The target is a bacterial toxin of the RelE/ParE family, possibly just one domain of it. In the cell, such toxins are typically held in check by a partner antitoxin.

Target: MRRVFKTRTFTRSMKKAGLTDAALCAAVEEMHQGLVDADLGGDVVKKRVALPGQGKRGGARTIVATKMAGRWFFLYGFSKNERSNIDKDELRVLQEVARELLGFDDRQLAIALAAGEIVEICDGDDKA

The site combines a greasy patch (V93, L94, V97, A110, I111, A114, A115), acidic residues (D89, E90, E96, E100, E117), basic ones (R8, R12, R107) and the aromatic Y76. The binder is a 63-residue miniprotein with three strands and a long helix. Every structure and every effect on binding described here is computed by a prediction model, not measured at the bench.

Starting binder: MKKKKRIIRILKTKKGRLRRAILTDENGNAEAVLLIMDLGDDEDEEEFEKRLEKLEEVIEKLQ

This is the structural model for those sequences.
């Protein structure tokens, strides 16, 4: 079963971009099929996501923690107009965060959700 | 001697500071990680403390 999350950092970084949860959920489906824009190592991938009124080429770049299986965490995002890429100190931190998040047990995940540090999305499609 | 602890890790980058906090149980096992990436929009110390207090409150209530 797939579970998809946004971190508070991701939400802040993409606040002005108008990125929809539907676009993020579609991106996870693509990544699940192996369609990522870059494998950055350490269970971190880069994925472009369409913004309203723009195609993927003009859209957001998202940094996602995943082992390409059950759990997917959107960690950070930026648009092409804001910056060209993340630097390697930033990537190192994102990889450490990815390792920690992907290692969460159910209690740790519930704590993060209840405290508002992550938000679960795409769960409405899990049906009954 | 088994008390909740805050372990705060700060990594300096070209764009600022990245802060992470680890909250542990009485045995030193990690309970939560606070994720902050400060890329030029610093969260002030009061907001950081409020987020840590919220995590601690949640940990106590989710027993």
């Amino acid at each position: 079963m797939r579970r998809v999350f946004k971190t508070r950092t991701f939400t802040r970084s993409m606040k002005k971009a108008g990125l929809t949860d539907a676009a993020l959920c579609a991106a996870v489906e693509e990544m699940h099929q192996g369609l990522v824009d870059a494998d950055l190592g350490g269970d971190v991938v880069k994925k472009r996501v369409a913004l309203p009124g723009q195609g993927k080429r003009g859209g957001a770049r998202t940094i996602v923690a995943t082992k390409m299986a059950g759990r997917w965490f959107f960690l950070y995002g930026f648009s092409k107009n804001e910056r060209s890429n993340i630097d390697k100190d930033e990537l190192r931190v994102l990889q450490e965060v990815a390792r920690e998040l992907l290692g969460f047990d159910d209690r740790q995940l519930a704590i993060a959700l209840a405290a508002g540090e992550i938000v679960e999305i795409c769960d409405g499609d899990d049906k009954a | 001697m088994k008390k909740k602890k805050r372990i705060i890790r700060i990594l300096k980058t070209k764009k600022g500071r990245l802060r992470r906090a680890i909250l542990t149980d009485e045995n030193g096992n990690a309970e939560a990680v606070l994720l902050i990436m400060d890329l030029g929009d610093d969260e002030d110390e009061e907001e950081f403390e409020k987020r840590l207090e919220k995590l601690e409150e949640v940990i106590e209530k989710l027993q």

This design is the first parent. Its strands meet V93, L94, E96 and Y76, while its helix lies along A110, I111, A114 and A115.

## Trial 1: A30K, L34R, M37A, I59L

Problem: In the parent, A30 makes a backbone H-bond to the target's Q108, L34 packs against E117, M37 sits on T9, Y76 and L94, and I59 touches I111. Is the quadruple variant predicted to be affinity-enhancing, affinity-reducing or neutral?

Solution: Strongly affinity-reducing, by prediction, so the parent stays. No trustworthy pose emerges, and the new contacts cannot be read. Cutting M37 back to alanine probably sacrifices greasy contact, but the four substitutions cannot be separated.

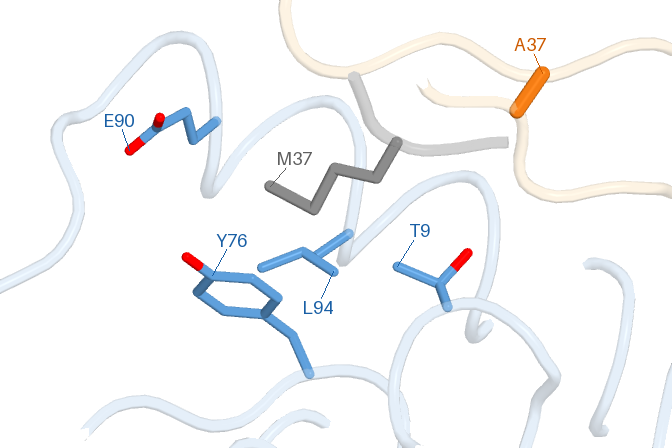
Close-up of M37A laid onto the parent's pose, with the old side chain gray, the new one orange and target residues T9, Y76, E90 and L94 blue. Dashes in these pictures mark polar contacts in a single prediction; the text follows the consensus of the predictions, so the two can differ.

## Trial 2: L34K

Problem: L34, on the third strand, packs against the target's E117. What is the predicted consequence of L34K for target engagement?

Solution: Probably weaker engagement; the parent is kept. K34 still packs against E117, but the neighbouring E31 loses its salt bridge with the target's R107. That lost charge pairing may outweigh anything lysine gains beside an acidic residue.

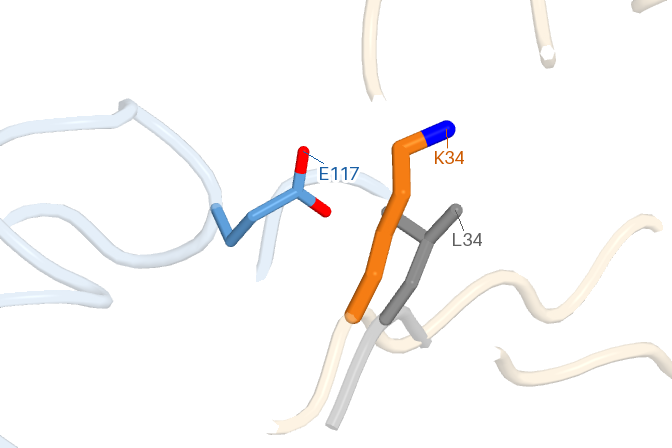
Close-up of L34K with target residue E117.

## Trial 3: R20I, M37K, R51H

Problem: R20 forms salt bridges with the target's E96 and E100. M37 covers T9, Y76 and L94. R51, on the helix, pairs with E117 despite lying close to the like-charged R8. How is the triple variant expected to fare against the parent?

Solution: It fares much worse in the prediction, and the parent remains. The model settles on no reliable pose, so individual contacts are unknown. R20I certainly removes a charge that faced two acids, a plausible part of the loss, though the blame cannot be divided.

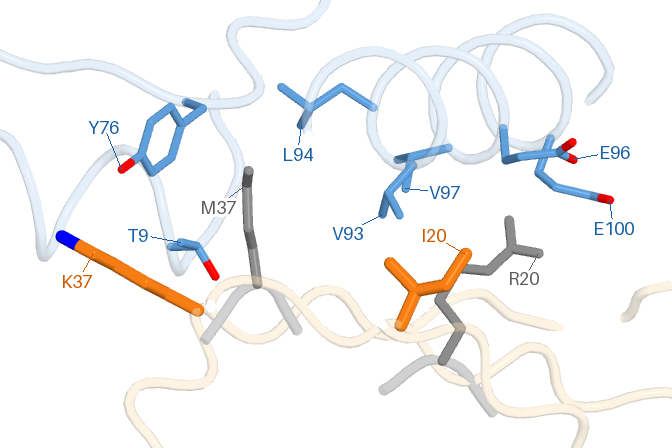
Close-up of M37K and R20I with target residues T9, Y76, V93, L94, E96, V97 and E100.

## Trial 4: M37A, K54A, V58E

Problem: M37 packs on the target's T9, Y76 and L94; K54 rests on A115; V58 fills in against I111, A114 and A115. How do these substitutions together alter the predicted recognition of the target?

Solution: Recognition is expected to worsen, and the parent carries on. A37 only grazes T9 and A54 only grazes A115, while E58 keeps all three of V58's neighbours. Smaller side chains and an acid set among greasy residues are both likely costs, but their shares are unknown.

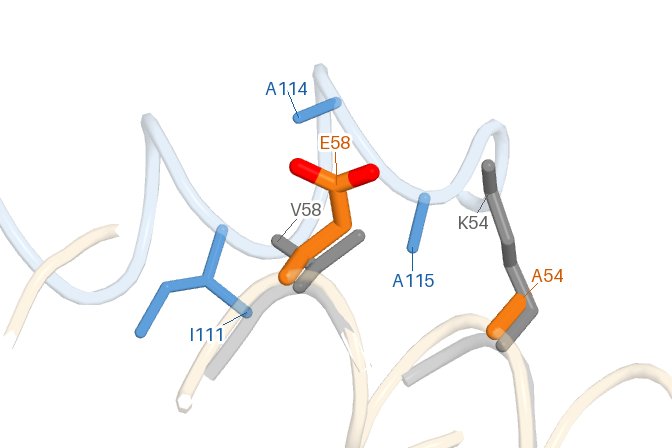
Close-up of V58E and K54A with target residues I111, A114 and A115.

## Trial 5: L11E, T24G, L34R, M37A

Problem: L11 packs on the target's V93, L34 on E117, and M37 on T9, Y76 and L94; T24 has no steady contact. Is this variant predicted to outperform the parent?

Solution: No, it is predicted to underperform, and the parent stays. E11 now lies near the like-charged E96, and A37 keeps only a backbone H-bond to T9. R34 gains a salt bridge with E100, and K15 gains one with D87. These new pairings apparently do not repay the lost greasy contact and added repulsion.

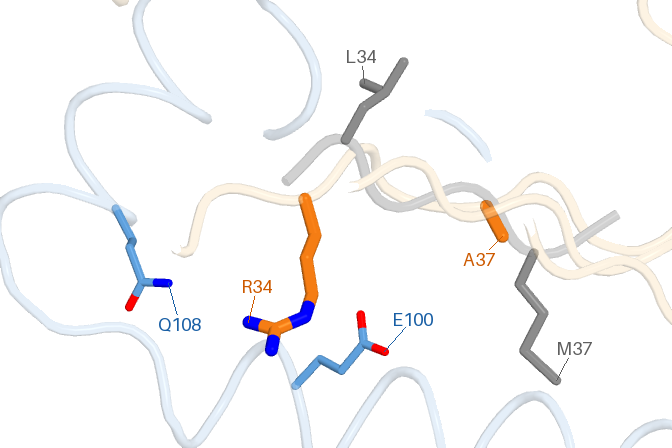
Close-up of M37A and L34R, the old binder laid onto the new pose, with target residues E100 and Q108.

## Trial 6: K15R, A30F, E31D, L62F

Problem: K15 has no steady contact. A30 makes a backbone H-bond to the target's Q108, E31 pairs with R107, and L62 packs on A110 and I111 with a backbone H-bond to R107. Is the variant computed to be affinity-enhancing, affinity-reducing or neutral?

Solution: Neutral, as modelled, so the parent is retained. D31 keeps the salt bridge, and residue 30 keeps its H-bond. F62 adds A114 but loses the H-bond to R107, while R15 packs on the like-charged R83. The similar chemistry at 31 and 62 probably explains the small effect.

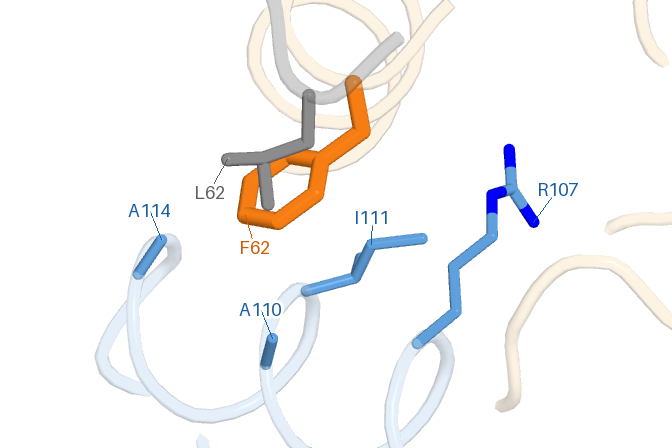
Close-up of L62F with target residues R107, A110, I111 and A114.

## Trial 7: L11H, L34Y, M37L

Problem: L11 packs on the target's V93, L34 on E117, and M37 on T9, Y76 and L94. What is the predicted consequence of changing all three?

Solution: Probably weaker engagement, leaving the parent in place. H11 merely brushes V93 and E96, Y34 holds E117, and L37 keeps T9 but not Y76 or L94. Reduced greasy contact at 11 and 37 is the likely reason, with no way to rank the two.

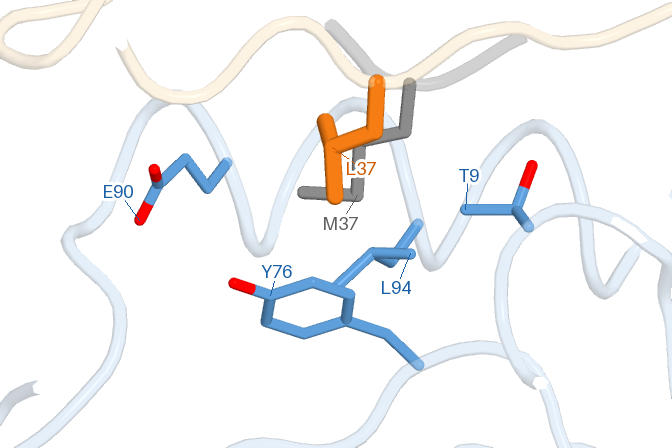
Close-up of M37L with target residues T9, Y76, E90 and L94.

## Trial 8: M37E

Problem: M37 packs on the target's T9, Y76 and L94. How is M37E, on its own, expected to fare against the parent?

Solution: It fares better in the prediction and becomes the new parent. E37 gives up T9 and L94 but makes an H-bond to Y76 while still packing on it. R17 also gains a backbone H-bond to E90, although E43 loses its salt bridge with R8. A polar partner for the tyrosine is the likely benefit.

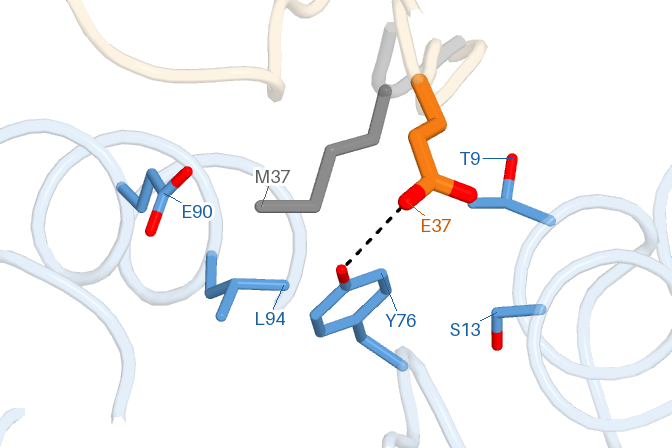
Close-up of M37E with target residues T9, S13, Y76, E90 and L94.

## Trial 9: E31V, L34A, R51Y

Problem: E31 pairs with the target's R107, L34 packs on E117, and R51 forms a salt bridge with E117 while touching R8. How do the three substitutions alter predicted recognition?

Solution: Recognition is expected to worsen greatly; the parent stays. V31 and A34 make only marginal contact. Y51 packs on A115 and E117 and makes an H-bond to E117. Losing two salt bridges at once is a reasonable explanation, though L34A may contribute.

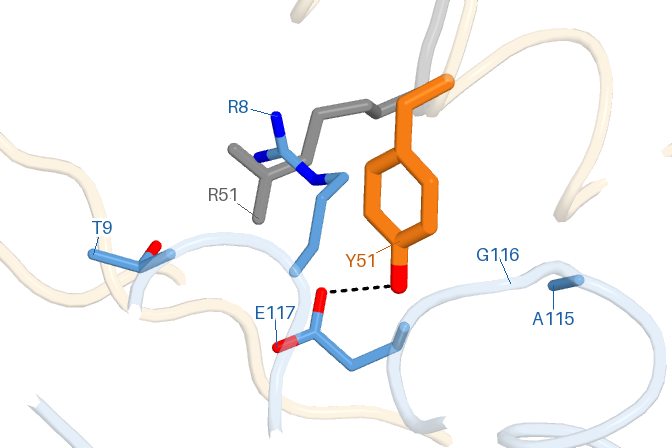
Close-up of R51Y with target residues R8, T9, A115, G116 and E117.

## Trial 10: Q63E

Problem: Q63, at the tail end of the binder, just grazes the target's R107. Does Q63E outperform the parent in the prediction?

Solution: No, they are predicted to perform alike, and the parent is kept. E63 grazes R107 just as glutamine did. Opposite charges might have attracted, but no salt bridge forms, which fits the flat result.

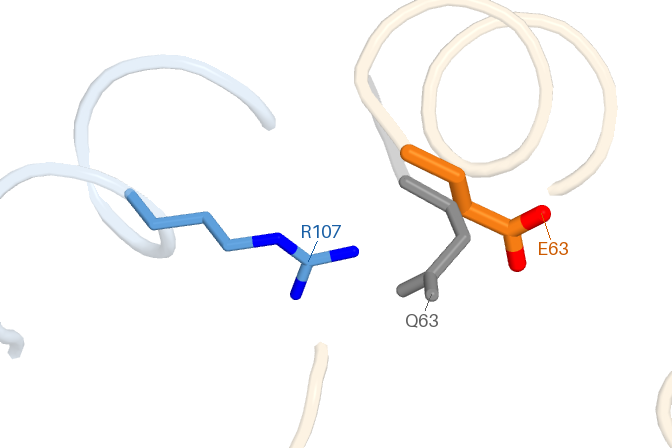
Close-up of Q63E with target residue R107.

## Trial 11: L11D, E37I, R51W

Problem: L11 now only skims the target's E96. E37 makes its H-bond to Y76, and R51 pairs with E117 beside R8. Is the triple variant predicted to be affinity-enhancing, affinity-reducing or neutral?

Solution: Strongly affinity-reducing, according to the model, so the parent survives. The pose is too uncertain to read any contacts. Isoleucine cannot supply E37's side-chain H-bond, nor tryptophan R51's charge; either loss may matter, as may an acid at 11 near E96.

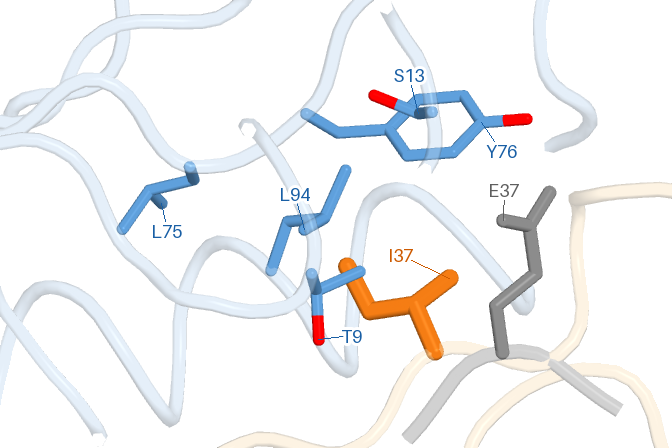
Close-up of E37I with target residues T9, S13, L75, Y76 and L94.

## Trial 12: E37F

Problem: E37 packs on the target's Y76 and makes an H-bond to it. What is the predicted consequence of E37F alone?

Solution: Probably much weaker engagement, and the parent stays. F37 actually touches more greasy surface, packing on T9, L75, L94 and V97, with a backbone H-bond to T9. Yet the H-bond to Y76 is gone, and L18 loses Y76 and E90. Extra greasy contact seemingly does not replace the polar one.

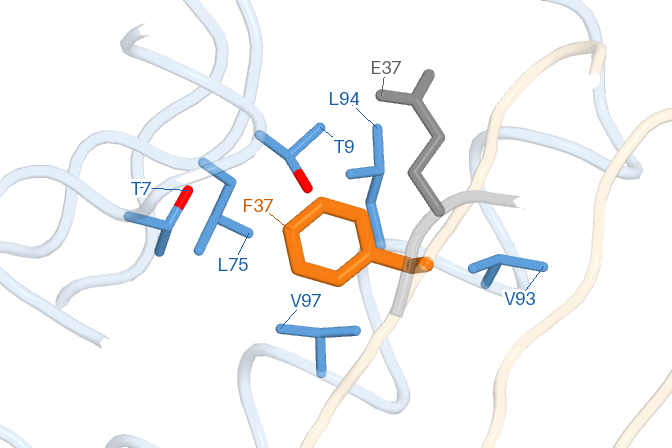
Close-up of E37F, the old binder laid onto the new pose, with target residues T7, T9, L75, V93, L94 and V97.

## Trial 13: R20M, I22T, A30V

Problem: R20 packs on the target's E96 and V97 and pairs with E96, but lies near the like-charged R99. I22 touches E100, and A30 makes a backbone H-bond to Q108. How should the variant fare against the parent?

Solution: It fares better, by prediction, and becomes the new parent. M20 packs on E96, V97 and E100; T22 loses steady contact; V30 keeps the H-bond. L11 regains V93 and E96. Relief from R99 may help, but the three substitutions share the credit.

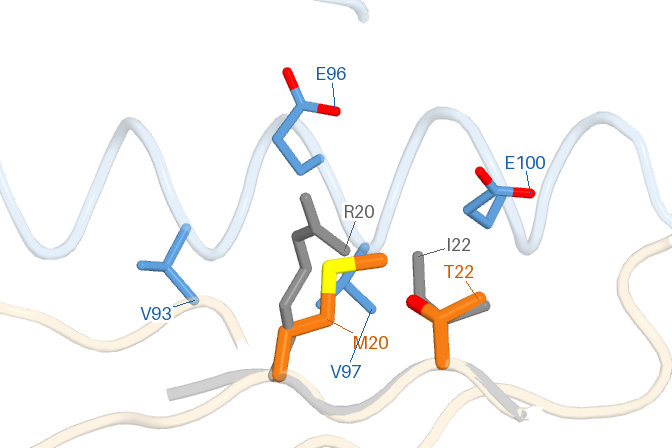
Close-up of R20M and I22T with target residues V93, E96, V97 and E100.

## Trial 14: K50R

Problem: K50, on the helix, has no steady contact with the target. How does K50R alter predicted recognition?

Solution: Recognition is expected to stay about the same, and the parent is kept. R50 also makes no steady contact, though R17 stops packing on R83. Swapping one positive charge for another away from the interface should change little.

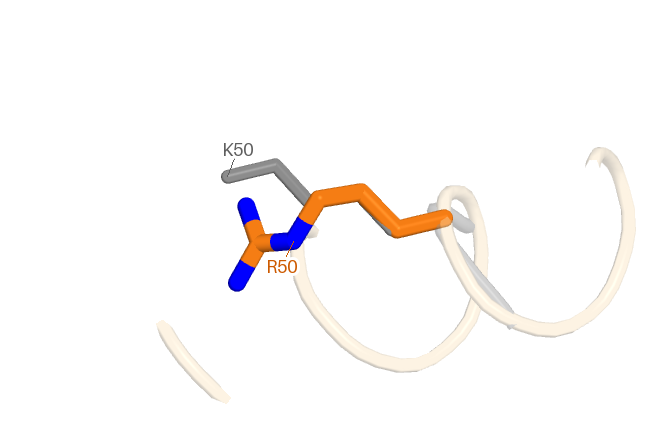
Close-up of K50R, with no target residue close enough to be drawn.

## Trial 15: M1E

Problem: M1, at the start of the chain, has no steady contact with the target. Does M1E outperform the parent in the model?

Solution: No, they are predicted to perform alike; the parent remains. E1 is equally free of the target, so even a new charge has nothing nearby to act on.

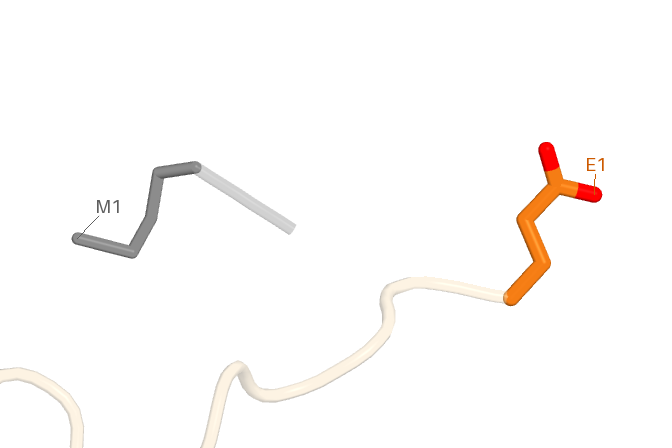
Close-up of M1E, the old binder laid onto the new pose, with no target residue close enough to be drawn.

## Trial 16: T13S, I36F, L39Q, V58A

Problem: T13 packs on the target's D89, E90 and V93; V58 on I111, A114 and A115. I36 grazes T9, and L39 grazes R12. Is this variant predicted to be affinity-enhancing, affinity-reducing or neutral?

Solution: Affinity-enhancing, as computed, making it the new parent. S13 keeps D89 and E90, A58 keeps I111 and A115, F36 still grazes T9, and Q39 touches nothing steadily. L18 gains V93, and R17 regains its backbone H-bond to E90. Several other contacts vanish, so the contacts do not clearly explain the gain.

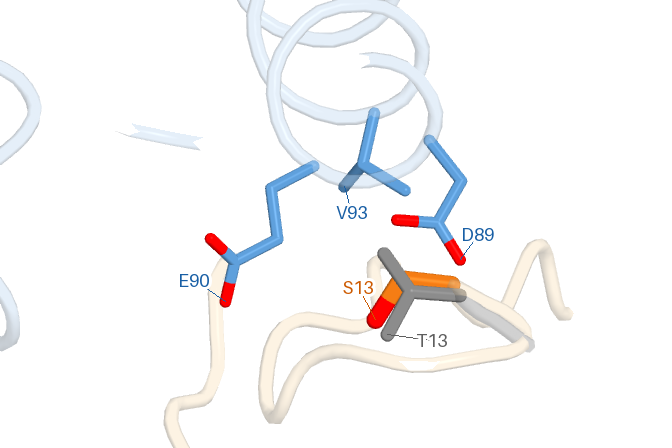
Close-up of T13S with target residues D89, E90 and V93.

## Trial 17: F36I, F48L, K54A, Q63E

Problem: F36 grazes the target's T9, F48 has no steady contact, K54 lies near the like-charged R8, and Q63 grazes R107. What is the predicted consequence of the four substitutions?

Solution: Probably weaker engagement, so the parent holds. A54 packs on A115 and escapes R8, while positions 36, 48 and 63 behave as before. L62, however, loses its backbone H-bond to R107, a possible cost. No single substitution can be blamed.

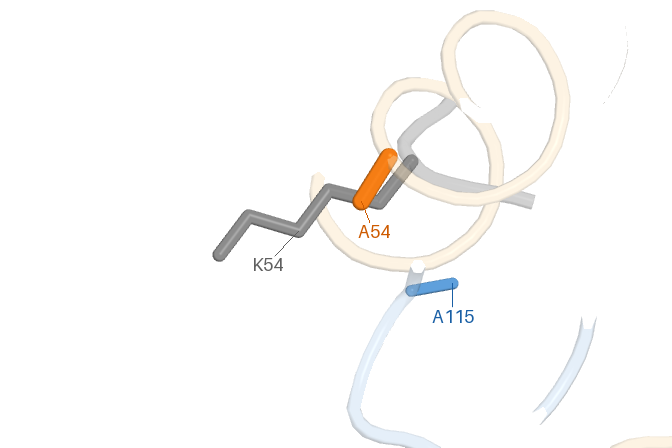
Close-up of K54A with target residue A115.

## Trial 18: E37D

Problem: E37 packs on the target's Y76 and makes an H-bond to it. How is E37D, which keeps the charge but shortens the side chain, expected to fare against the parent?

Solution: It fares much worse in the prediction, and the parent stays. D37 retains both contacts with Y76, and new salt bridges join K15 to D87 and D41 to R12. R17 loses its H-bond to E90. The contacts do not account for so large a drop; the shorter side chain may simply fit less well.

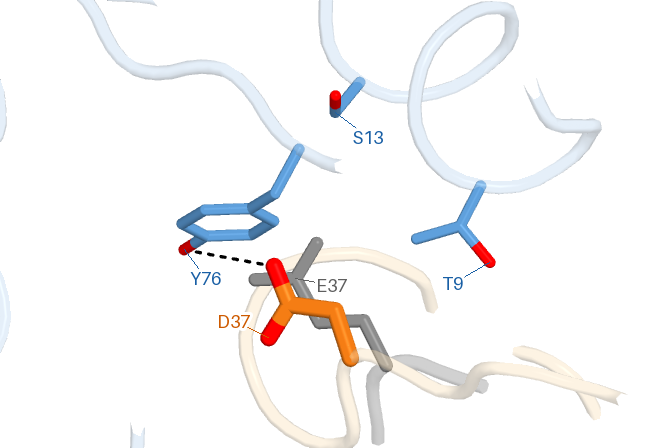
Close-up of E37D with target residues T9, S13 and Y76.

## Trial 19: L11K, D42P, K54R

Problem: L11 packs on the target's V93 and E96, D42 has no steady contact, and K54 lies near R8. How do these substitutions alter predicted recognition?

Solution: Recognition is expected to be about unchanged, so the parent stands. K11 drops V93 but forms a salt bridge with E96, which may offset the lost greasy contact. P42 touches nothing steadily, and R54 still faces R8.

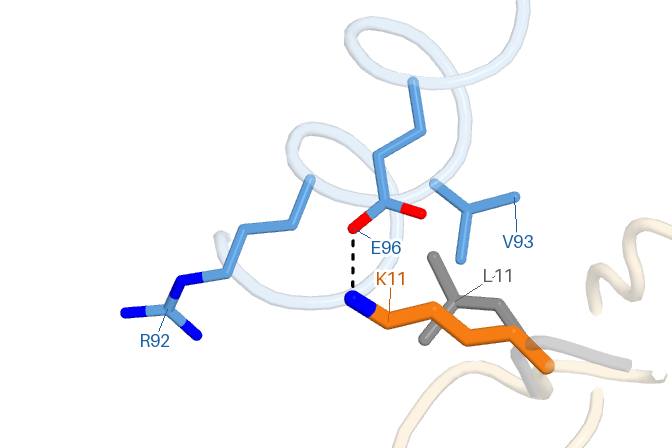
Close-up of L11K with target residues R92, V93 and E96.

## What this target wants

The best design overall is the variant from trial 16, predicted to bind far better than the start.

Final binder: MKKKKRIIRILKSKKGRLRMATLTDENGNVEAVLLFEDQGDDEDEEEFEKRLEKLEEAIEKLQ

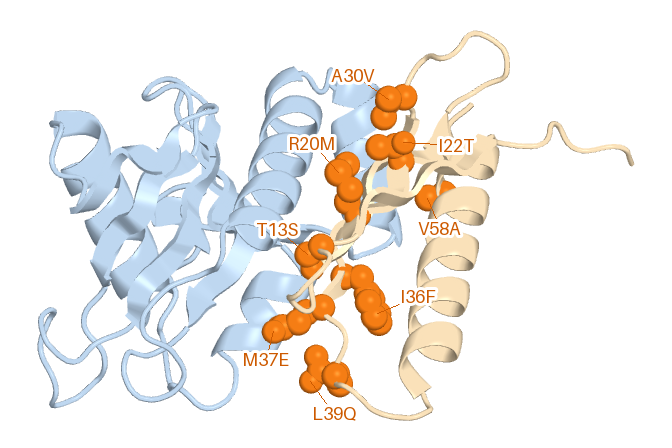
The whole final complex, with the target pale blue, the binder pale orange and the side chains that differ from the start as orange spheres.

The clearest lesson is at position 37, beside the target's Y76. The predictions favor glutamate there: methionine is weaker, and phenylalanine and aspartate, each tested alone, are much weaker. An H-bond to Y76 seems useful but not sufficient, since aspartate keeps it.

At 34, leucine against E117 is favored over lysine; arginine, tyrosine and alanine appear only in losing combinations. E31 and R51 are best left able to form salt bridges with R107 and E117. Aspartate is tolerated at 31, whereas the variants replacing R51 all fare much worse, always alongside other changes.

Near V93 and E96, position 11 suits leucine, and lysine seems acceptable; acids there risk repulsion from E96. Methionine at 20 and small residues at 13 and 58 belong to improved combinations, so their separate worth is unproven. Along the helix, greasy residues at 55, 59 and 62 suit the target's A110, I111 and A115. Positions 1, 50 and 63 matter little in the predictions and offer room for other needs.